Target, an RNA 2',3'-cyclic phosphodiesterase from a Cloacimonadota bacterium: MTQRCFIALELPQPLMQPLMRALLGFSGIKGVNWTAGHNLHLTLLFLGDVSVERIPEVAEIVEELSNTWQPISMAARGIELFPSSHPRLIWINLEAQSQEIFAMHKELIKRIRPIVPDIDTKALKLHITLGRIKRPLPVQIERRLMETPVDTQVYEYDTINLYRSQLRPQGPHYSIIKQSILQ

Starting binder, a 94-residue minibinder: MKELDKLLDELAQIDNEELKNTIKDFLGEEAGDLFQAIVNARKDKGMSAEEVLKKYGKDKEKLKAIFQFLSDYFEEDRFFMNKVFKALEEFLNQ

Predicted starting complex, target first:
């Protein structure tokens, strides 16, 4: 038996209110399924299907590594739509203040691949999905989303989770398997 | 093929009306209908992934478009969905 898993940093609480405020003017738009605030996250590593027997080992690796890492400073830089033609996702890009998050990503791969061999080894992209587009948006709305100012202050990301993803009628549902706080 | 079988089981266990309508809005009426037919084949008749692809494989480009859409739409499942898409492509291209 397997569960679909991923490892991610939680959105810092101080960024939550500014981000929700920036999107307030779009809350009435039909055709967007906005990510709930408590589900906002930056994915570090997609694991795919993980054998239930291996999940405790993955969780222990994440906890062990979390004790060696400090919180990660990042700033939001803008809203983008993906793909650029016929967009289906709305996300916010992040800029890391150091290279430490990329080293964290590589260490996760190094430690987890021996027990979950078929994980995603692609380069880390720093973004947080804000919403899913369920039907094509007017071009004017797309432009306004991308032009929306976002809080660009530096925030610290201090919480790393192992998540389970389940397909539900409304989209994916995430549940935390293991939560760890960076030192 | 195991990944496609797993996805079909998951889809067969949920209400797909909203996802079907999203597929129709992006890819057209026929793509939404094909998506629903595939889910129903699993849900109502227990067809394996291989049986589904044999029955509906004539619509290769529409099938590829649907599963590429699902891969883009389900970001956190994108890695899994890409494995499904690759298995589908290999079957359809033989």
């Amino acid at each position: 038996m397997t569960q679909r898993c991923f490892i991610a940093l939680e959105l810092p609480q101080p960024l939550m209110q500014p981000l929700m405020r920036a999107l307030l003017g779009f809350s009435g738009i039909k055709g967007v399924n906005w990510t709930a605030g408590h589900n906002l996250h930056l994915t570090l590593l997609f694991l795919g299907d993980v054998s239930v027997e291996r999940i405790p080992e993955v969780a222990e690796i994440v906890e062990e590594l979390s004790n060696t890492w400090q919180p990660i400073s990042m700033a939001a830089r803008g809203i983008e739509l993906f793909p650029s033609s016929h967009p289906r996702l709305i996300w916010i890009n992040l800029e890391a203040q150091s290279q430490e998050i990329f080293a964290m990503h590589k260490e996760l791969i190094k430690r987890i691949r021996p027990i979950v061999p078929d994980i995603d080894t692609k380069a880390l992209k720093l973004h947080i999905t804000l919403g899913r587009i369920k039907r094509p948006l007017p071009v004017q709305i797309e432009r306004r989303l991308m032009e929306t100012p976002v809080d660009t202050q530096v925030y610290e990301y201090d919480t790393i989770n192992l998540y389970r993803s389940q397909l539900r009628p409304q989209g994916p549902h995430y549940s935390i398997i293991k939560q760890s706080i960076l030192q | 093929m195991k990944e496609l079988d797993k996805l079909l089981d998951e889809l067969a266990q949920i209400d797909n009306e909203e996802l079907k309508n999203t597929i129709k809005d992006f890819l057209g009426e026929e793509a939404g209908d094909l998506f629903q037919a595939i889910v129903n084949a699993r849900k109502d008749k227990g067809m394996s992934a291989e049986e589904v692809l044999k029955k509906y494989g004539k619509d290769k480009e529409k099938l590829k478009a649907i599963f590429q859409f699902l891969s883009d739409y389900f970001e956190e499942d994108r890695f899994f969905m890409n494995k499904v898409f690759k298995a589908l492509e290999e079957f359809l291209n033989q």

The site lay mostly on the target's strands and adjoining loops. It mixed basic residues (R4, R88, R132, K134, R135) with nonpolar surface around F46 and L167 and an acidic loop containing D118 and D120. The binder met it with helices 1, 2, 5 and 6 and nearby loops.

All structures and outcomes here were computed, and no affinity was measured. Each round altered the template, meaning the best design up to that point, and was judged against it.

In round 1, the binder was altered by E76V and D77N in helix 6, and its predicted grip loosened. E76 had formed a salt bridge with the target's R132 and a hydrogen bond with Y174, whereas valine lay against the target's F6 and F46. Asparagine stayed beside the target's R4 but lost the aspartate's salt bridge to it and hydrogen bond to S165. The cost could not be assigned to either replacement, and both were dropped.

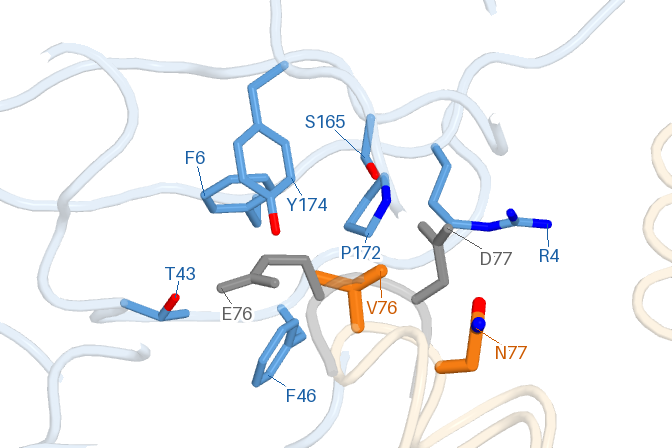
E76V and D77N near the target's R4, F46, S165 and Y174, with old side chains gray, new ones orange and target residues blue. In every panel, a dashed line is a polar contact in that particular model; some don't hold up in repeat predictions, and the text doesn't count them.

In round 2, predicted binding for the E75W and F79K variant was far weaker than for the template. In helix 6, E75 had hydrogen-bonded to the target's H127 and T129, while F79 had rested on the target's F46, G48 and D118 through D120. The variant could not be placed reliably, leaving no new contacts to interpret.

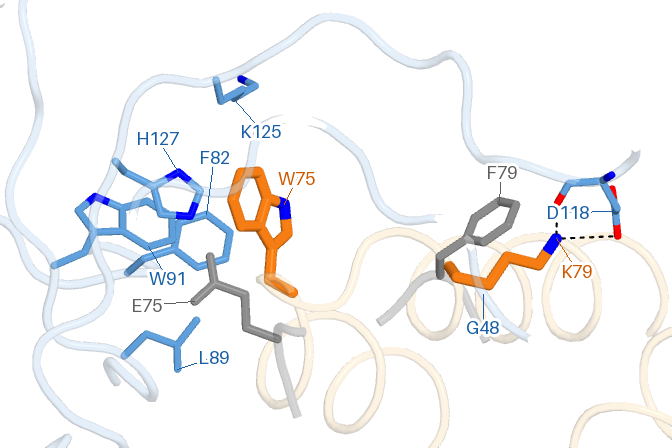
E75W and F79K with the target's G48, L89, W91, D118 and H127.

In round 3, the binder bearing F79L was predicted to engage the target less tightly than the template. Leucine kept most of the ring's partners but no longer reached the target's D118, and the binder's K83 lost its hydrogen bond to that residue's backbone. Hydrophobicity alone was apparently insufficient, perhaps because a flat ring covered this patch better.

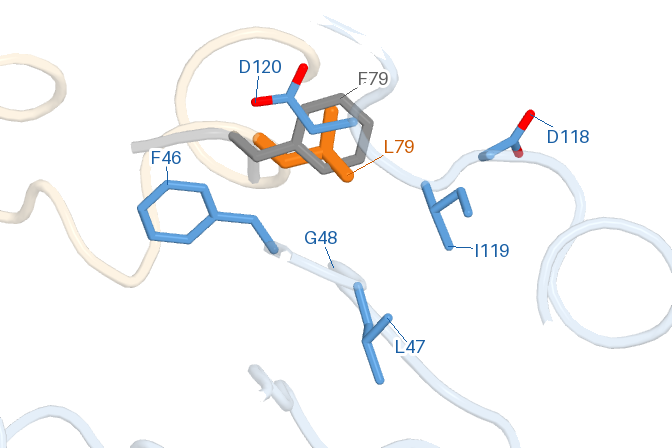
F79L beside the target's F46, G48, D118, I119 and D120.

Round 4 introduced D15V in a loop and Y73M in helix 5, which loosened the modelled grip. D15 had only grazed the target's P169, and valine found no lasting partner. Methionine preserved the backbone hydrogen bond to the target's R132, but its side chain lay against R88 and K134 instead of R132. Losing the ring against that arginine may have mattered, although neither replacement was tested alone.

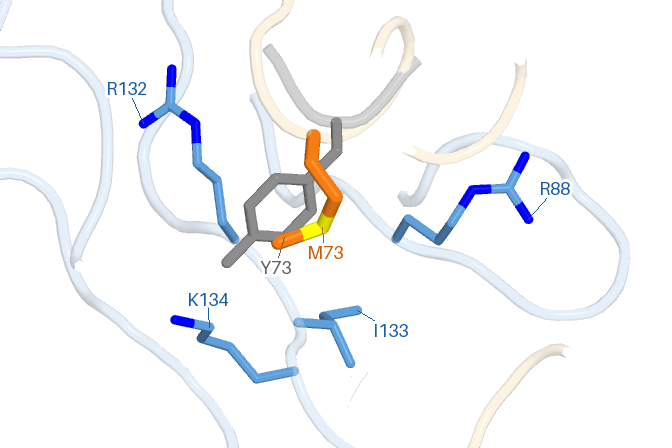
Y73M among the target's R88, R132, I133 and K134.

In round 5, computed binding for D72A, in helix 5, seemed weaker than for the template. The aspartate had lain against the target's R88 and formed a salt bridge with it. Alanine, short and uncharged, only brushed the target's R88 and L89, so the lost pairing was the likely cost.

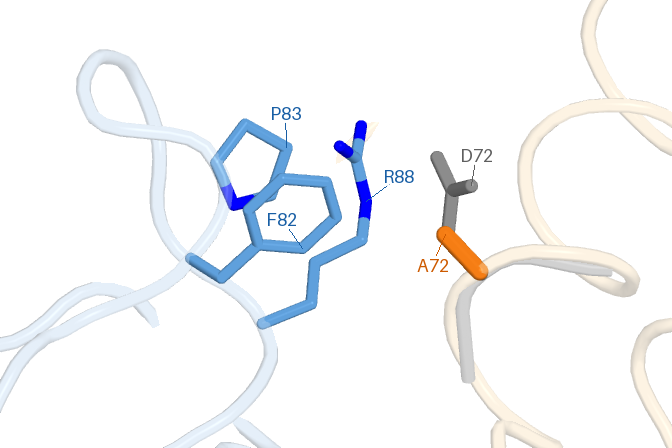
D72A near the target's F82, P83 and R88.

In round 6, the binder bearing F79K alone was predicted to engage far less tightly, and again no dependable placement emerged. Lysine might have been expected to suit the target's D118 and D120, but it probably could not replace a ring against F46 and I119. This replacement was enough to account for round 2, leaving the effect of E75W unknown.

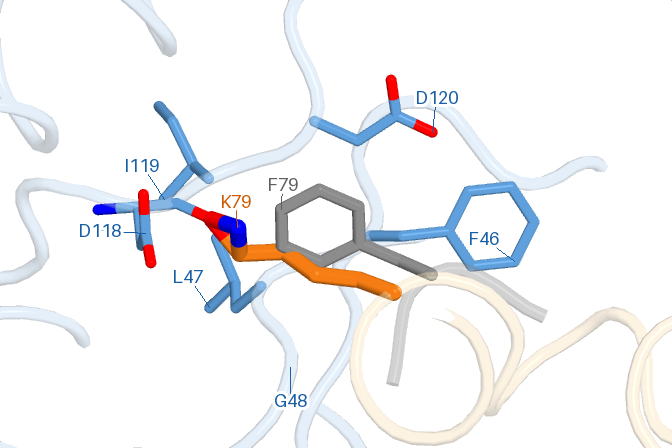
F79K with the target's F46, G48 and D118 through D120.

Round 7 combined D15M and E76W, and the predicted grip stayed about as it was. Methionine, like valine before it, made no stable contact. Tryptophan gave up the glutamate's bonds to the target's R132 and Y174 and leaned on L167, while the binder's E75 took over the salt bridge to R132. That handover may have offset the loss. The template was retained.

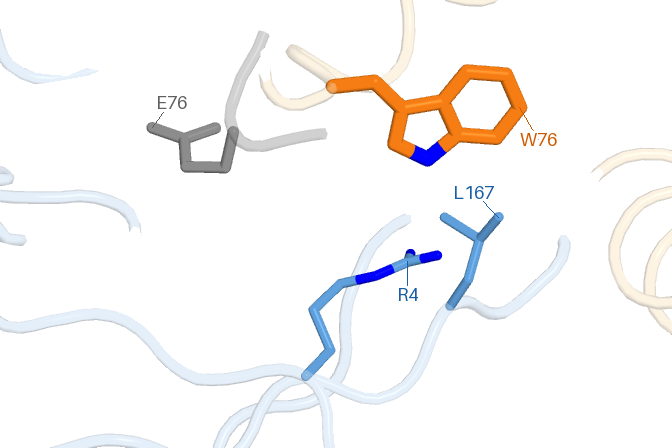
E76W near the target's R4 and L167, with the old binder overlaid on the new pose.

In round 8, predicted binding for N82Y, in helix 6, was about level with the template. Asparagine had only skimmed the target's K122, and tyrosine held no consistent contact. With no partner for the added ring, there was little to gain, and it was not kept.

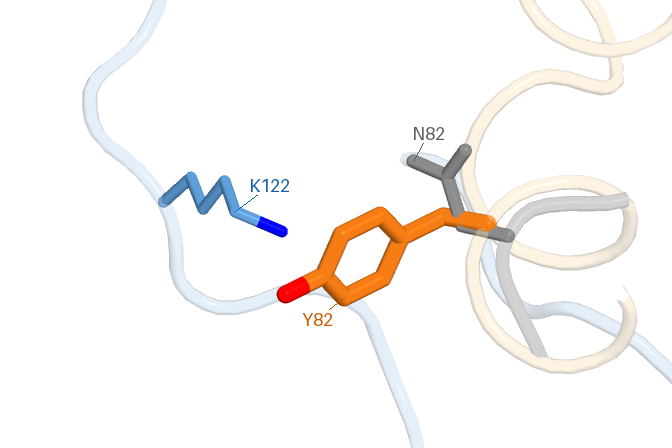
N82Y near the target's K122.

In round 9, the binder bearing D25N in helix 2 was predicted to engage more tightly than the template. Asparagine kept the aspartate's contact with the target's R135 and added a hydrogen bond to the backbone of K134. An amide can donate a hydrogen bond where a carboxylate cannot, which plausibly explained why a neutral residue suited this basic loop. D25N entered the template.

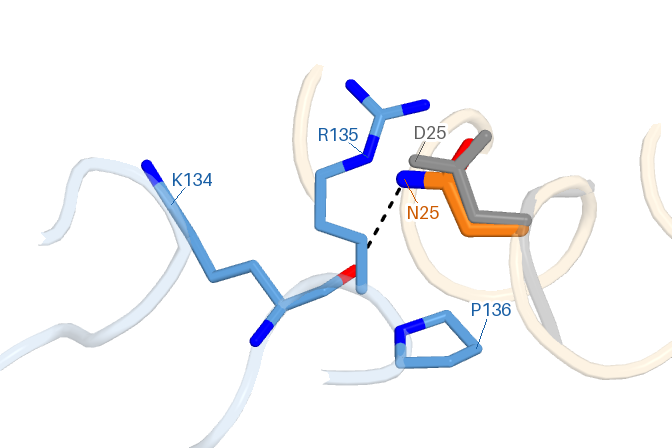
D25N beside the target's K134, R135 and P136.

In round 10, the loop replacement I14D loosened the predicted grip. Isoleucine had covered the target's L167, R168 and P169, whereas aspartate touched only P169. The binder's K6 and K83 also lost hydrogen bonds to the target's backbone. Giving up nonpolar cover without gaining a charge partner was a plausible cause, and the template stood.

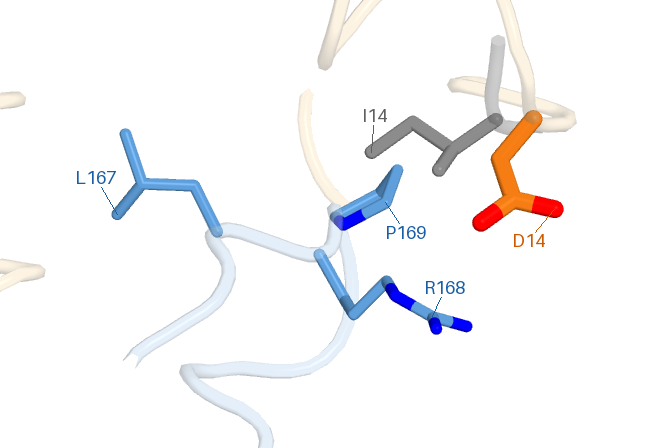
I14D next to the target's L167, R168 and P169.

In round 11, computed binding for the L7M and I14D variant seemed stronger than for the template. In helix 1, L7 had scarcely reached the target's L167, but methionine settled against it. This time D14 formed a salt bridge with the target's R168, and the binder's E10 gained a hydrogen bond to the backbone of L167. Since I14D alone had hurt, methionine probably made the difference, perhaps by restoring cover over L167, though it was never tried alone. Both were carried forward.

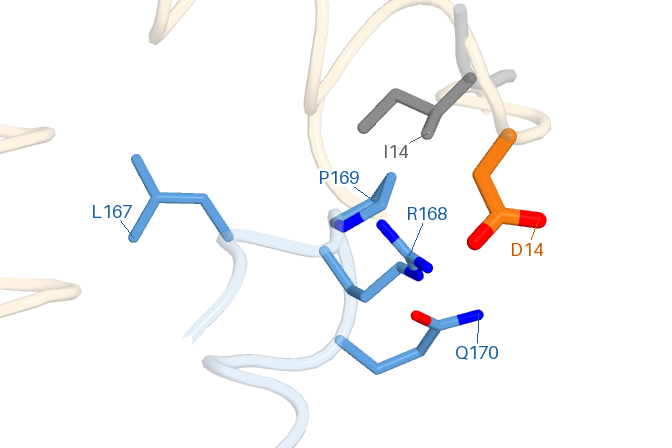
I14D, made together with L7M, beside the target's L167 through Q170.

In round 12, the binder bearing F74W and E76P was predicted to engage far less tightly. In the loop before helix 6, tryptophan kept the phenylalanine's contacts with the target's L167, G171 and P172 and hydrogen-bonded to the backbone of R168. Proline touched the target's Y174 but lost the glutamate's salt bridge to R132. That loss had been tolerated in round 7, so backbone strain from proline or crowding from tryptophan seemed more likely causes, and the two could not be separated.

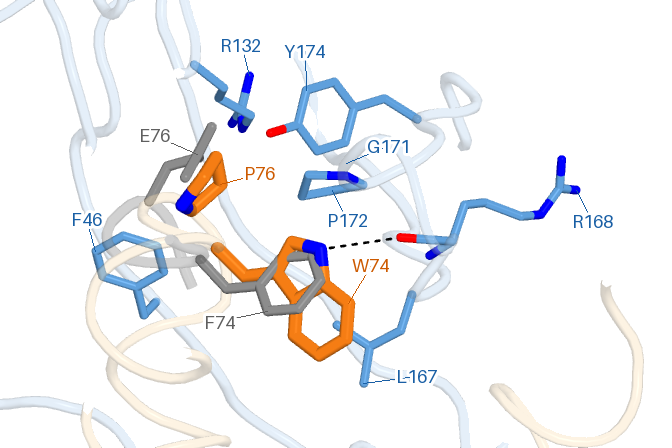
F74W and E76P near the target's R132, L167, R168, P172 and Y174.

Round 13 brought F79W and F80Y into helix 6, and the modelled grip loosened sharply. Tryptophan kept the partners of F79 and also reached the target's D118. Tyrosine stayed against the target's R4 but touched D49 instead of L167, and the binder's D14 lost its salt bridge to R168. These shifts did not clearly explain so large a drop. The bulkier pair may have disturbed the seating of the helix.

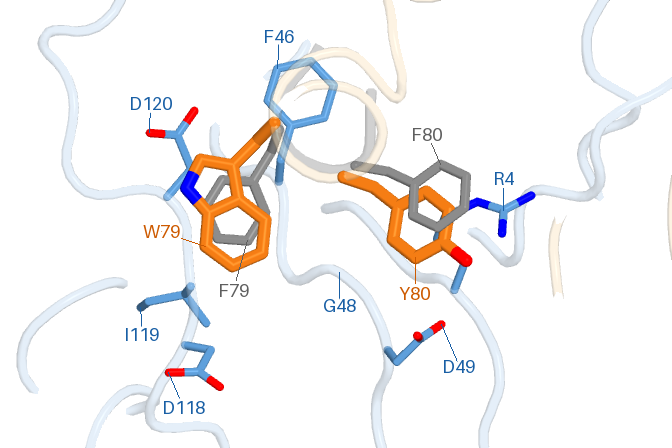
F79W and F80Y among the target's R4, F46, D49 and D118 through D120.

In round 14, predicted binding for D77T was stronger than for the template. Threonine surrendered the aspartate's salt bridge to the target's R4 and hydrogen bond to S165, and made only glancing contact with L167. Elsewhere, the binder's K6 gained a hydrogen bond to the backbone of the target's T2 and no longer sat close to the like-charged R4, while the binder's E75 bonded to the target's T129. The benefit thus appeared indirect, and it made the lost R4 bridge a doubtful explanation for round 1. D77T joined the template.

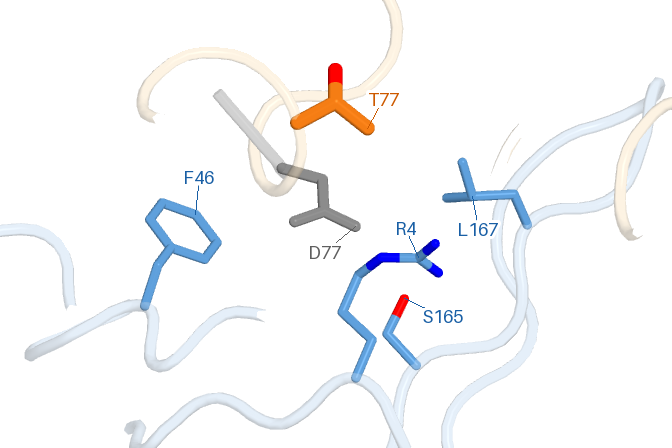
D77T near the target's R4, F46, S165 and L167.

In round 15, the binder bearing E17Q in helix 2 was predicted to engage about as tightly as the template. Neither side chain stayed in touch with the target, so removing the charge apparently mattered little. It was not adopted.

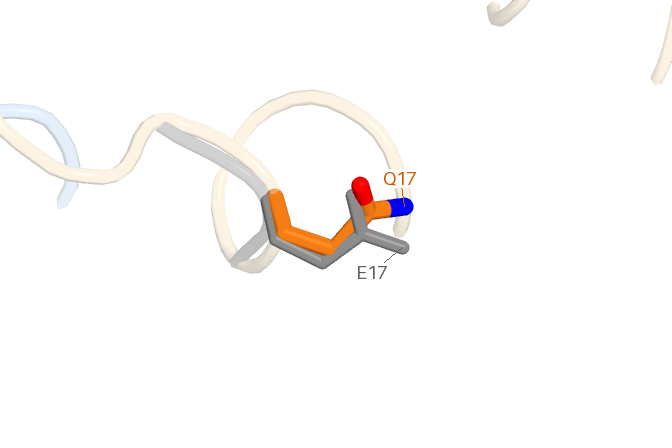
E17Q, with no target residue close enough to be drawn.

Round 16 introduced Y56F in helix 4, which left the computed grip essentially unchanged. Both rings lay away from the interface. The binder's L11 lost contact with the target's L167 without evident cost, and the template was kept.

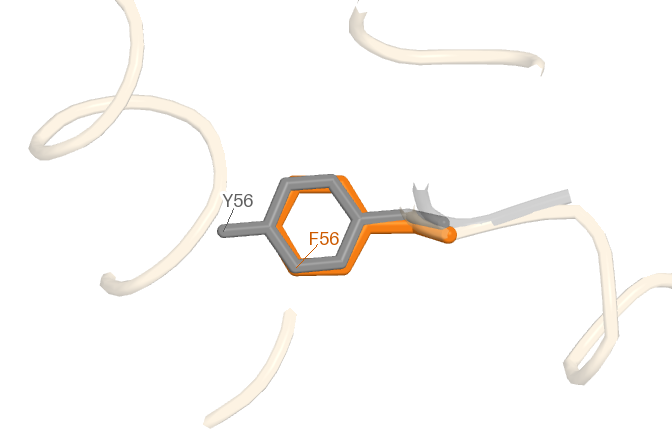
Y56F, with no target residue near enough to show.

In round 17, predicted binding for A31G, in helix 3, seemed level with the template. Glycine generally favors helices less than alanine does, but neither residue had a target partner here. The replacement was set aside.

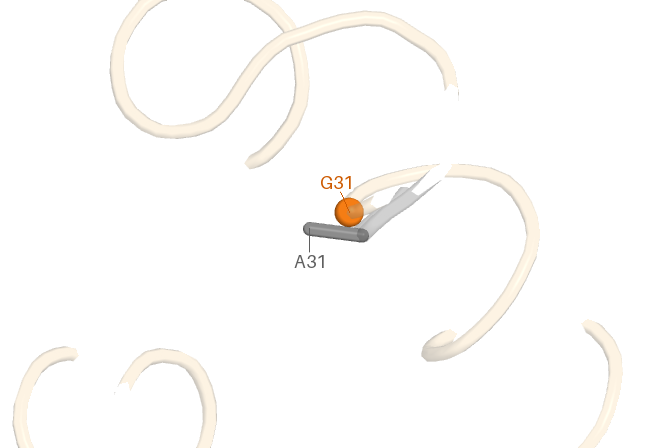
A31G, with no target residue within drawing range.

The best design overall came from round 14 and carried L7M, I14D, D25N and D77T. Its interface was modelled with confidence, and its predicted binding was far stronger than that of the starting binder.

Final binder: MKELDKMLDELAQDDNEELKNTIKNFLGEEAGDLFQAIVNARKDKGMSAEEVLKKYGKDKEKLKAIFQFLSDYFEETRFFMNKVFKALEEFLNQ

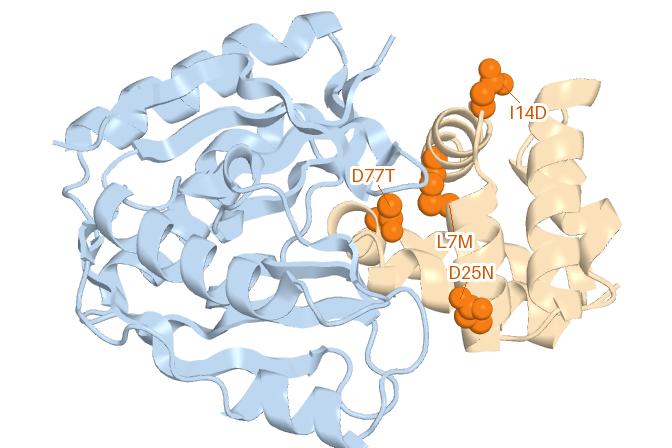
The whole final complex, with the target pale blue, the binder pale orange and side chains that differ from the start shown as orange spheres.

For this target, the predictions favored phenylalanine at binder position 79, against the target's F46, G48 and I119. They also favored nonpolar cover over the target's L167, supplied in the final model by the binder's M7, L11 and F74. Along the target's basic stretch, they favored a hydrogen-bond donor at binder position 25 for the K134 backbone and aspartate over alanine at 72, beside R88. The binder's F26 and Y73 rested on this stretch, and its E75 bonded to the target's H127 and T129, though their individual worth was not established.

Charge pairing was not uniformly favored. Neutral threonine did better than aspartate at binder position 77, and position 76 tolerated tryptophan in one pairing. Aspartate at 14 was favored only alongside M7, and its salt bridge was absent from the final model. The predictions argued against lysine or leucine at 79, the larger pair of rings at 79 and 80, and tryptophan at 74 combined with proline at 76. Replacements at binder positions 17, 31, 56 and 82, which had little or no contact with the target, offered no predicted gain.